The starting design is an antibody Fv directed at a bacterial DUF4248 domain-containing protein. All structures and outcomes here are a structural model's predictions, plausible but untested.

Target: MEDFINRSYTKKELGLMYFPESMPRTAVNHLMSWIRRCQPLWDELQEMGYEKTCKSFTPKQVKAIIDNLGEPGY

Starting design: VH: QVQLVQSGSELKKPGASVKVSCKASGYTFTDYAIHWVRQAPGQGLEWMGWIITLFGGTTYADDFKGRFVFSLDTSVSTAYLQISSLKAEDTAVYYCARIDYYDDGSSYWGQGTLVTVSS VL: DIVMTQSPLSLPVTPGEPASISCKSSQSLFHPYFGANYLAWYLQKPGQSPQLLIYWASKRASGVPDRFSGSGSGTDFTLKISRVEAEDVGVYYCKQFRGLSAFGQGTKLEIK

Predicted structure:
Amino acid sequence: MEDFINRSYTKKELGLMYFPESMPRTAVNHLMSWIRRCQPLWDELQEMGYEKTCKSFTPKQVKAIIDNLGEPGY
Amino acid sequence: QVQLVQSGSELKKPGASVKVSCKASGYTFTDYAIHWVRQAPGQGLEWMGWIITLFGGTTYADDFKGRFVFSLDTSVSTAYLQISSLKAEDTAVYYCARIDYYDDGSSYWGQGTLVTVSS
Amino acid sequence: DIVMTQSPLSLPVTPGEPASISCKSSQSLFHPYFGANYLAWYLQKPGQSPQLLIYWASKRASGVPDRFSGSGSGTDFTLKISRVEAEDVGVYYCKQFRGLSAFGQGTKLEIK
Repeated sequence: MEDFINRSYTKKELGLMYFPESMPRTAVNHLMSWIRRCQPLWDELQEMGYEKTCKSFTPKQVKAIIDNLGEPGY
Repeated sequence: QVQLVQSGSELKKPGASVKVSCKASGYTFTDYAIHWVRQAPGQGLEWMGWIITLFGGTTYADDFKGRFVFSLDTSVSTAYLQISSLKAEDTAVYYCARIDYYDDGSSYWGQGTLVTVSS
Repeated sequence: DIVMTQSPLSLPVTPGEPASISCKSSQSLFHPYFGANYLAWYLQKPGQSPQLLIYWASKRASGVPDRFSGSGSGTDFTLKISRVEAEDVGVYYCKQFRGLSAFGQGTKLEIK
């Protein structure tokens, strides 16, 4: 397994890391679909100040995503 | 029309390095990752990993961490596979591929590059 | 890592007969958040690069004849060819893309 670095990522970066068999916008949409269907994660991100217009996730948000969805490639 | 064209076959000695190129055309290069696949003679396909062309992020399968390095030159729409400290067991055909399961259900593969490592 | 196991590894078939290839994964390829199975099938004809046949377990790629069909869910998947033709000779691979991609060992389809 590659070492995942917990830092800020753009939605395109993280989306493509999870779903590299798609175009950037499709990868983001697919990642957001997973996030919204994981209710505990979705609630947590909103509590952390997630807004739909943000292009990036903060390191705290990235950690929440990884903790709930697993690292990219799982 | 989408095309991936790979560099020609290579004959190398153990301990040398090789760099295989994969030039893409017919699409926006940064819209799709490039995947690398190995096939040793008479053997099945092995997924080596991928490079995300938008920002250069790489992911390697466990067996390919170390001596195998993916890179890009986006100015010429080209991906590269570099193998250092070549061993006889690195003898294989190496493919590059562009895969899309989400939008159009397509795969485009290079023609393969035979790398032969012998004394 | 998700291990993909194919059977049979060699499949001799008379032209016009059906063929069936099994692929089993060590972990479920179904993901509830998308509601789909992250499985593809590839064919490598002699001397050629691989080509995508089926994705999402059952969707045919563009240009793939309708005699090819995929089915299954979770850990058990099947590729069927309703009537094998001479051009179908080659090695068939299942491939998971739920995690890091991995191929099965391949099934060599031959005309007997």

Numbering runs sequentially along each chain. The heavy chain cradles the target's P20–M23 loop, with CDR-H2 lying against the K12–M17 helix. Light-chain CDR-L1 meets target H30, W34 and R37. The baseline is always the best design so far.

## Round 1

Problem: What is the expected effect of heavy-chain D31Y/I52N with light-chain F34L?

Solution: Binding is expected to diminish sharply. The three original residues touch target M23, L16 and M17, and H30, respectively. The variant cannot be placed reliably. Polar asparagine may suit the greasy L16–M17 patch poorly, but no swap is isolated.

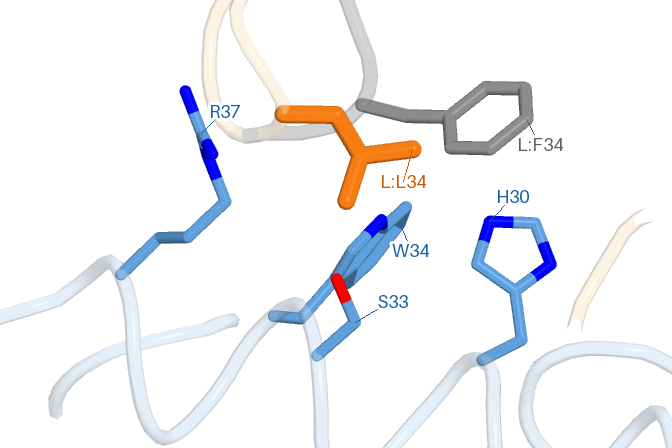
Light-chain F34L near target H30, S33, W34 and R37, with the old side chain gray, the new one orange and target residues blue. Dashes in these pictures mark polar contacts in a single prediction; some don't hold up in repeat predictions, and the text doesn't count them.

## Round 2

Problem: Is binding predicted to be better with heavy-chain I99R?

Solution: No, far worse. I99 in CDR-H3 rests against target E21, and arginine yields no dependable structure. Although the charges are complementary, the longer side chain probably lacks room.

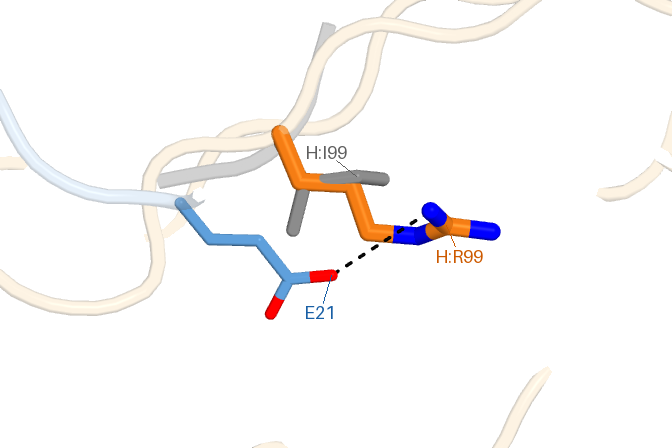
Heavy-chain I99R beside target E21.

## Round 3

Problem: Is the interaction likely to be reinforced by heavy-chain L54F/Y102F?

Solution: No, it is likely left about as is. F54 keeps leucine's contacts with target K12, L16 and P24, while F102 keeps tyrosine's with F19, E21, S22, T26 and H30. The hydroxyl at 102 appears dispensable. The baseline stays.

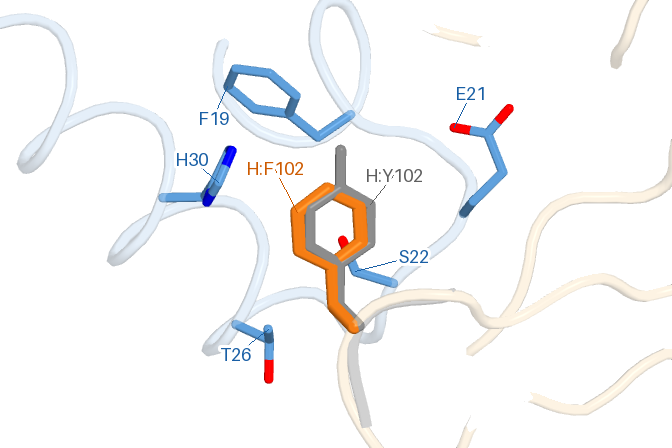
Heavy-chain Y102F among target F19, E21, S22, T26 and H30.

## Round 4

Problem: Is heavy-chain Y102W with light-chain S101G expected to enhance or reduce affinity?

Solution: It is expected to reduce it greatly. Y102 nestles between the target's loop and H30, while S101 only grazes target E21. No convincing complex emerges. Tryptophan may be too large, or glycine may loosen CDR-L3.

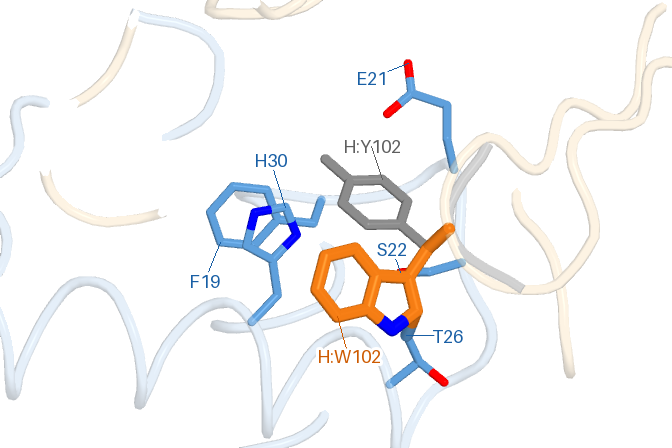
Heavy-chain Y102W with target F19, E21, S22, T26 and H30.

## Round 5

Problem: How is heavy-chain G57Y expected to affect binding?

Solution: It is expected to enhance binding. Glycine at this CDR-H2 position makes no lasting contact, whereas tyrosine reaches target M17, plausibly burying more nonpolar surface. Heavy-chain D103 also gains a hydrogen bond to the target's M23 backbone. This becomes the baseline.

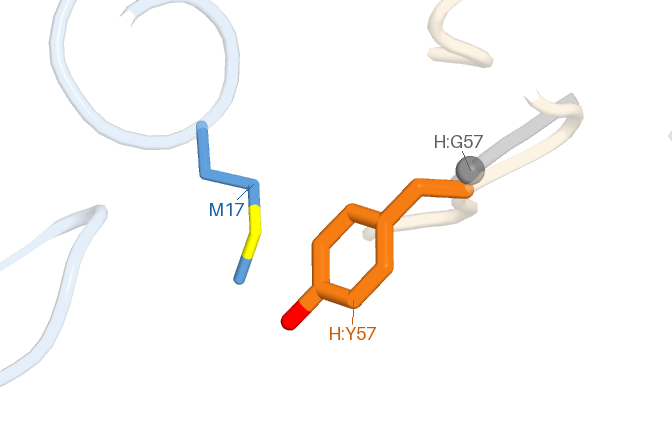
Heavy-chain G57Y beside target M17.

## Round 6

Problem: Does the model predict better binding with heavy-chain I52F and light-chain Y33I?

Solution: No, much worse. I52 covers target L16 and M17, while Y33 lies along target S33, W34 and R37, hydrogen-bonding to S33 and R37. The variant's placement is uncertain. Crowding at 52 is one possible cause, but either swap could be responsible.

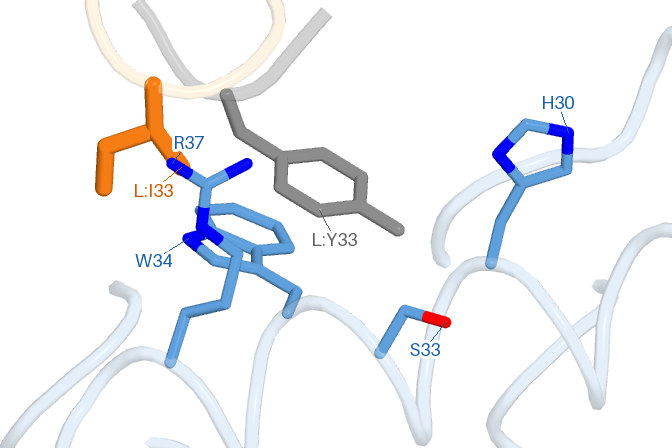
Light-chain Y33I, laid onto the earlier design's pose, near target H30, S33, W34 and R37.

## Round 7

Problem: Is heavy-chain L54D/F55Y likely to strengthen the interaction?

Solution: No, it is likely undermined badly. D54 forms a salt bridge with target K12 but loses leucine's contact with L16. Y55 hydrogen-bonds to the target's E13 backbone but leaves M17. The new polar bonds apparently cannot repay the lost hydrophobic contact.

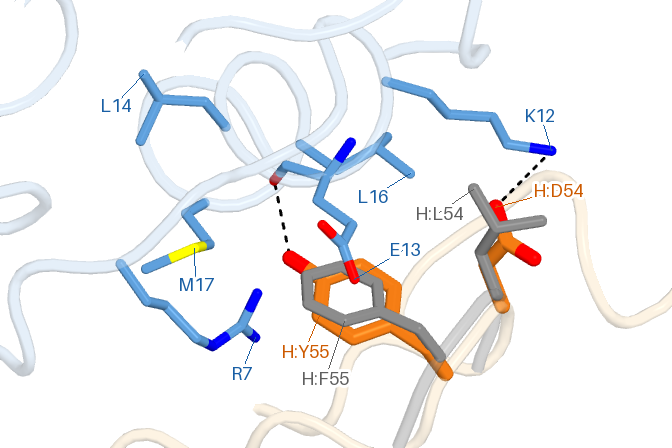
Heavy-chain L54D/F55Y with target K12, E13, L16 and M17.

## Round 8

Problem: Should heavy-chain Y57G with light-chain Y33D/A36L raise or lower predicted affinity?

Solution: It should lower it greatly. Glycine surrenders the contact with target M17. D33 holds target R37 but lets go of S33 and W34, and L36 merely brushes H30, where alanine had no steady partner. Undoing round 5 probably explains part of the drop.

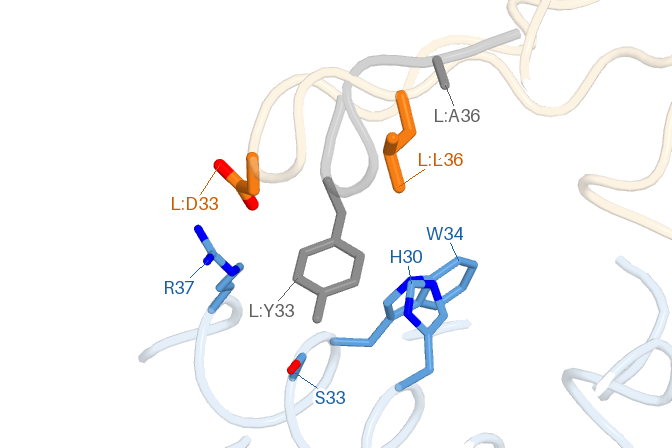
Light-chain Y33D/A36L near target H30, S33, W34 and R37.

## Round 9

Problem: What effect on binding is expected from heavy-chain D31Y with light-chain L100G?

Solution: Essentially none. Y31 touches target M23 as well as aspartate's partner, P24. G100 loses leucine's contact with target G73 but keeps the backbone hydrogen bond, which needs no side chain. The changes may cancel or both be minor, and neither is kept.

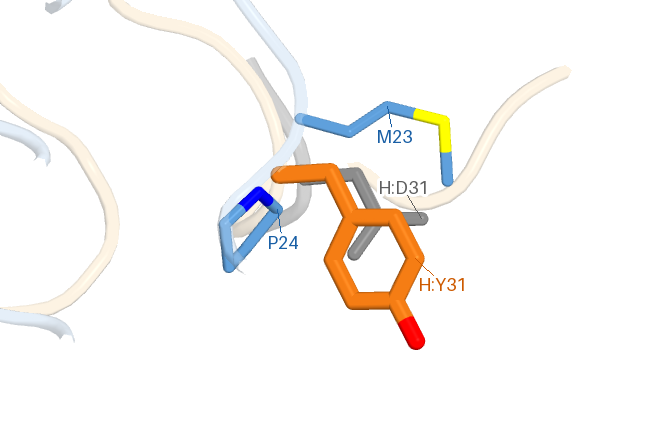
Heavy-chain D31Y beside target M23 and P24.

## Round 10

Problem: Is the binder predicted to do better with heavy-chain D31V/A33M/D103I?

Solution: No, far worse. D31 and A33 touch target P24 and P20, while D103 hydrogen-bonds to target T26 and the M23 backbone. The variant finds no reliable fit. Isoleucine's side chain cannot make those bonds and methionine may crowd P20, though their effects are inseparable.

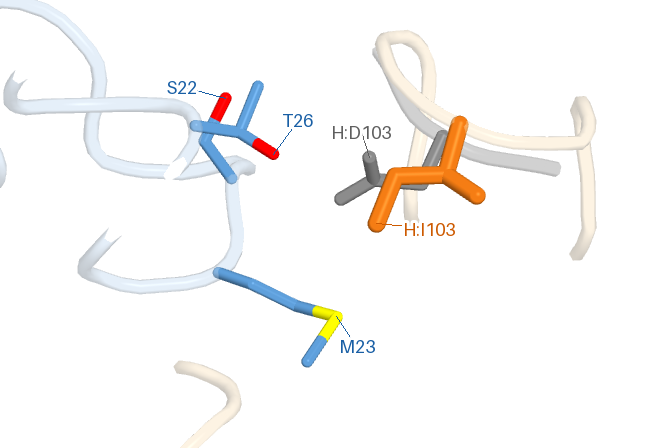
Heavy-chain D103I near target S22, M23 and T26.

## Round 11

Problem: Is light-chain Y33F/F34L likely to reinforce the interaction?

Solution: No, it likely changes little. F33 still lies along target S33, W34 and R37, without tyrosine's hydrogen bonds. L34 only skims target F19 and H30, which phenylalanine contacted more fully. This edge seems forgiving, and the baseline stays.

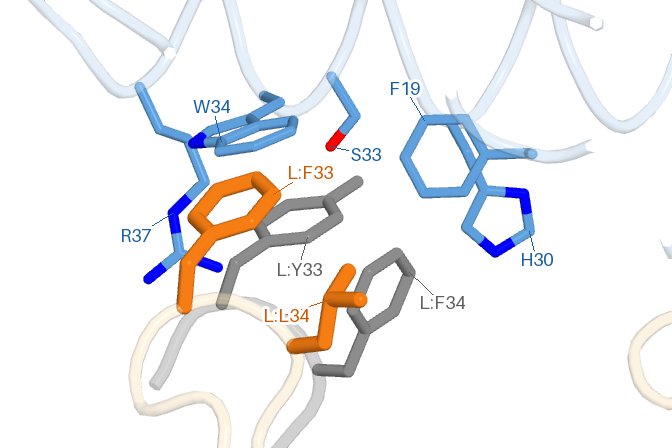
Light-chain Y33F/F34L with target F19, H30, S33, W34 and R37.

## Round 12

Problem: Is heavy-chain F55I with light-chain P32S/Y33D expected to be affinity-enhancing or affinity-reducing?

Solution: It is expected to be enhancing. I55 keeps target E13 and M17 and adds Y9. D33 trades tyrosine's broad contact for a salt bridge with target R37, while position 32 stays clear of the target. Heavy-chain D31 also pairs with target K12.

Y33D was present in round 8 too, so its worth may depend on context. No swap earns sole credit, and all three join the baseline.

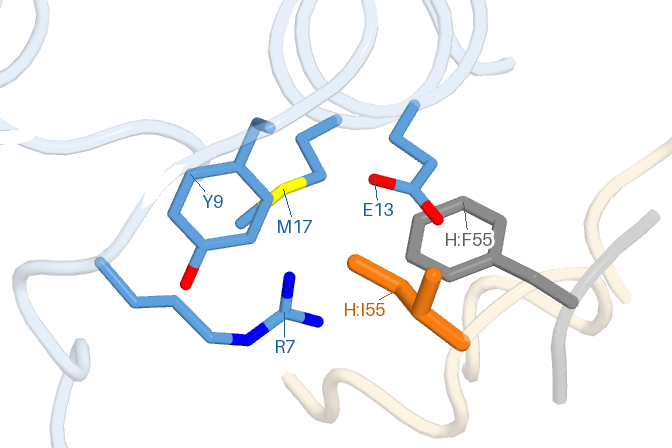
Heavy-chain F55I among target R7, Y9, E13 and M17.

## Round 13

Problem: What is heavy-chain Y32H with light-chain F97W expected to do to binding?

Solution: It is expected to improve binding. H32 retains target M23 but drops S22, and W97, like phenylalanine, just grazes target E21. Heavy-chain W50 newly reaches target G73. These contacts do not clearly explain the gain. Both swaps carry forward.

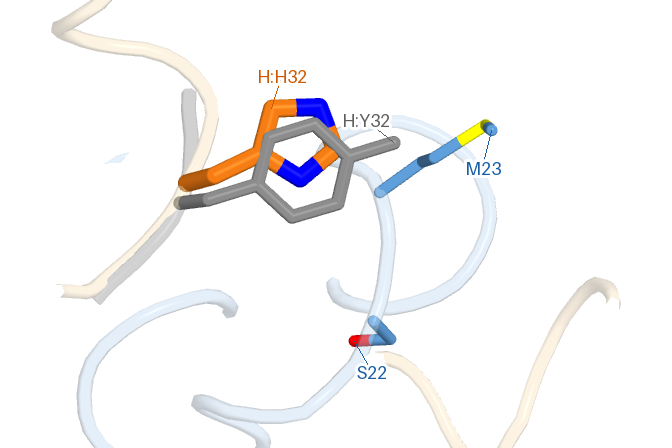
Heavy-chain Y32H beside target S22 and M23.

## Round 14

Problem: Is tighter binding predicted with heavy-chain D100P/Y101Q?

Solution: No, much weaker. Proline largely loses aspartate's contacts with target E21 and S22. Glutamine keeps the backbone hydrogen bond to E21 but loses tyrosine's packing against it. A new salt bridge from light-chain K95 to E21 apparently cannot offset the looser CDR-H3 fit.

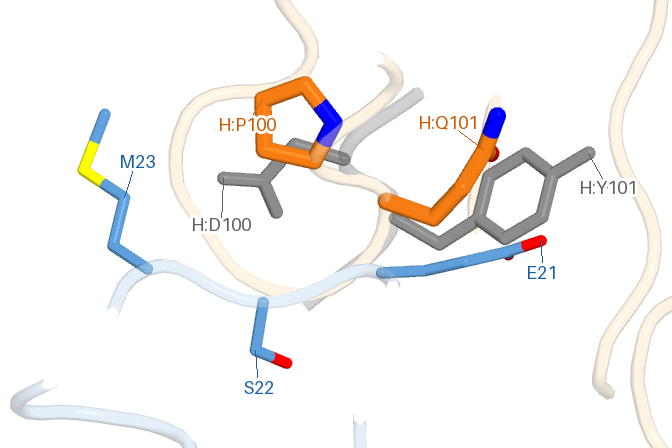
Heavy-chain D100P/Y101Q near target E21, S22 and M23.

## Round 15

Problem: Is the interaction likely to be strengthened by heavy-chain Y102R/D103P?

Solution: No, it is likely weakened severely. R102 gains hydrogen bonds to target H30 and the M23 backbone but gives up the ring's packing against F19 and E21. P103 still touches M23, yet loses aspartate's hydrogen bonds to M23 and T26. Either loss could matter.

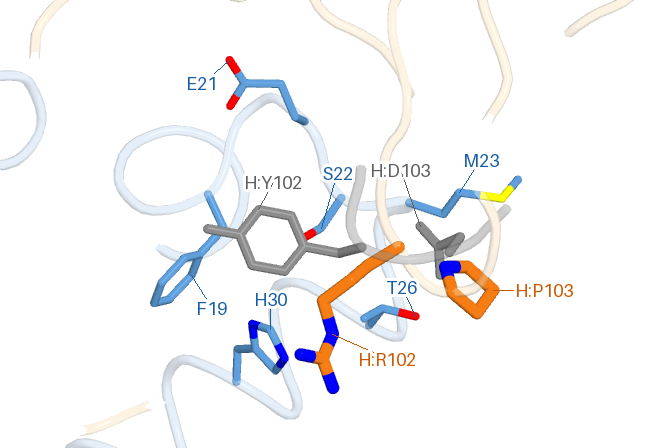
Heavy-chain Y102R/D103P with target F19, E21, S22, M23, T26 and H30.

## Round 16

Problem: Is heavy-chain A33W/W50V expected to increase or decrease affinity?

Solution: A large decrease is expected. A33 and W50 both meet target P20, and W50 also touches G73. The variant has no trustworthy binding arrangement, suggesting that the large and small residues cannot simply trade places.

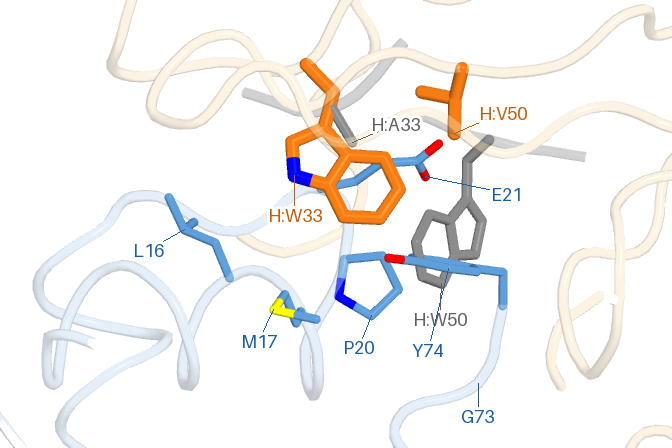
Heavy-chain A33W/W50V near target L16, M17, P20, E21, G73 and Y74.

## Round 17

Problem: What is the expected effect of heavy-chain A33K?

Solution: Binding is expected to fall steeply. Alanine sits against target P20, and with lysine the model cannot settle on a complex. Methionine and tryptophan here also came with large drops, so this spot probably has room only for something small.

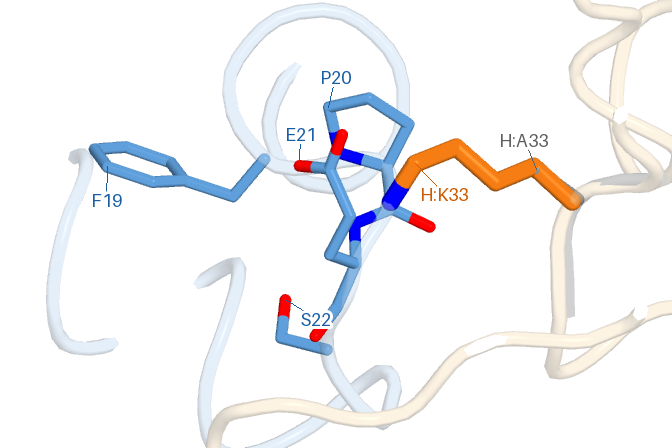
Heavy-chain A33K, laid onto the earlier design's pose, near target F19, P20, E21 and S22.

## The best design and what the target wants

The round 13 design is the best overall, predicted to bind far better than the start. It carries heavy-chain Y32H/F55I/G57Y and light-chain P32S/Y33D/F97W.

Final design: VH: QVQLVQSGSELKKPGASVKVSCKASGYTFTDHAIHWVRQAPGQGLEWMGWIITLIGYTTYADDFKGRFVFSLDTSVSTAYLQISSLKAEDTAVYYCARIDYYDDGSSYWGQGTLVTVSS VL: DIVMTQSPLSLPVTPGEPASISCKSSQSLFHSDFGANYLAWYLQKPGQSPQLLIYWASKRASGVPDRFSGSGSGTDFTLKISRVEAEDVGVYYCKQWRGLSAFGQGTKLEIK

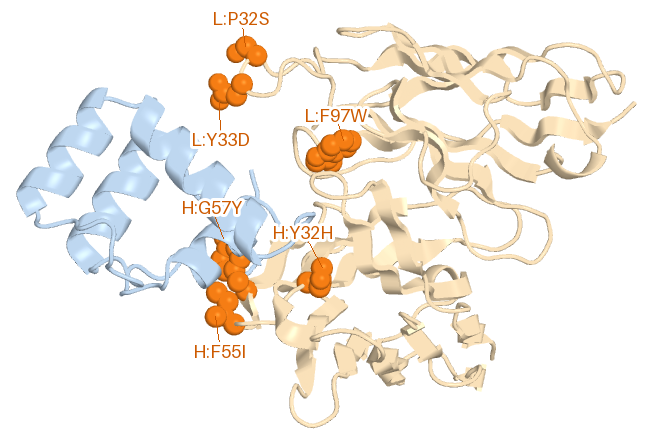
The final complex, with the target pale blue, the binder pale orange and side chains that differ from the start as orange spheres.

The predictions favor a close fit around the target's P20–M23 loop. On the heavy chain, that means small A33 and broad W50 at P20, compact I99, D100 and Y101 along E21, tyrosine or phenylalanine at 102, and D103 hydrogen-bonding to M23 and T26.

Along the target's K12–M17 helix, they favor hydrophobic heavy-chain residues at 52, 54 and 55, plus tyrosine at 57, which in the final design reaches target F4, M17 and P72. At the edges, heavy-chain D31 and light-chain D33 pair with target K12 and R37, though neither bridge is shown to be essential.

They disfavor long, charged side chains at heavy-chain 33 and 99. More tentatively, since those swaps came in combination, they also disfavor proline at heavy-chain 100 or 103 and trading hydrophobic contact for polar bonds in CDR-H2.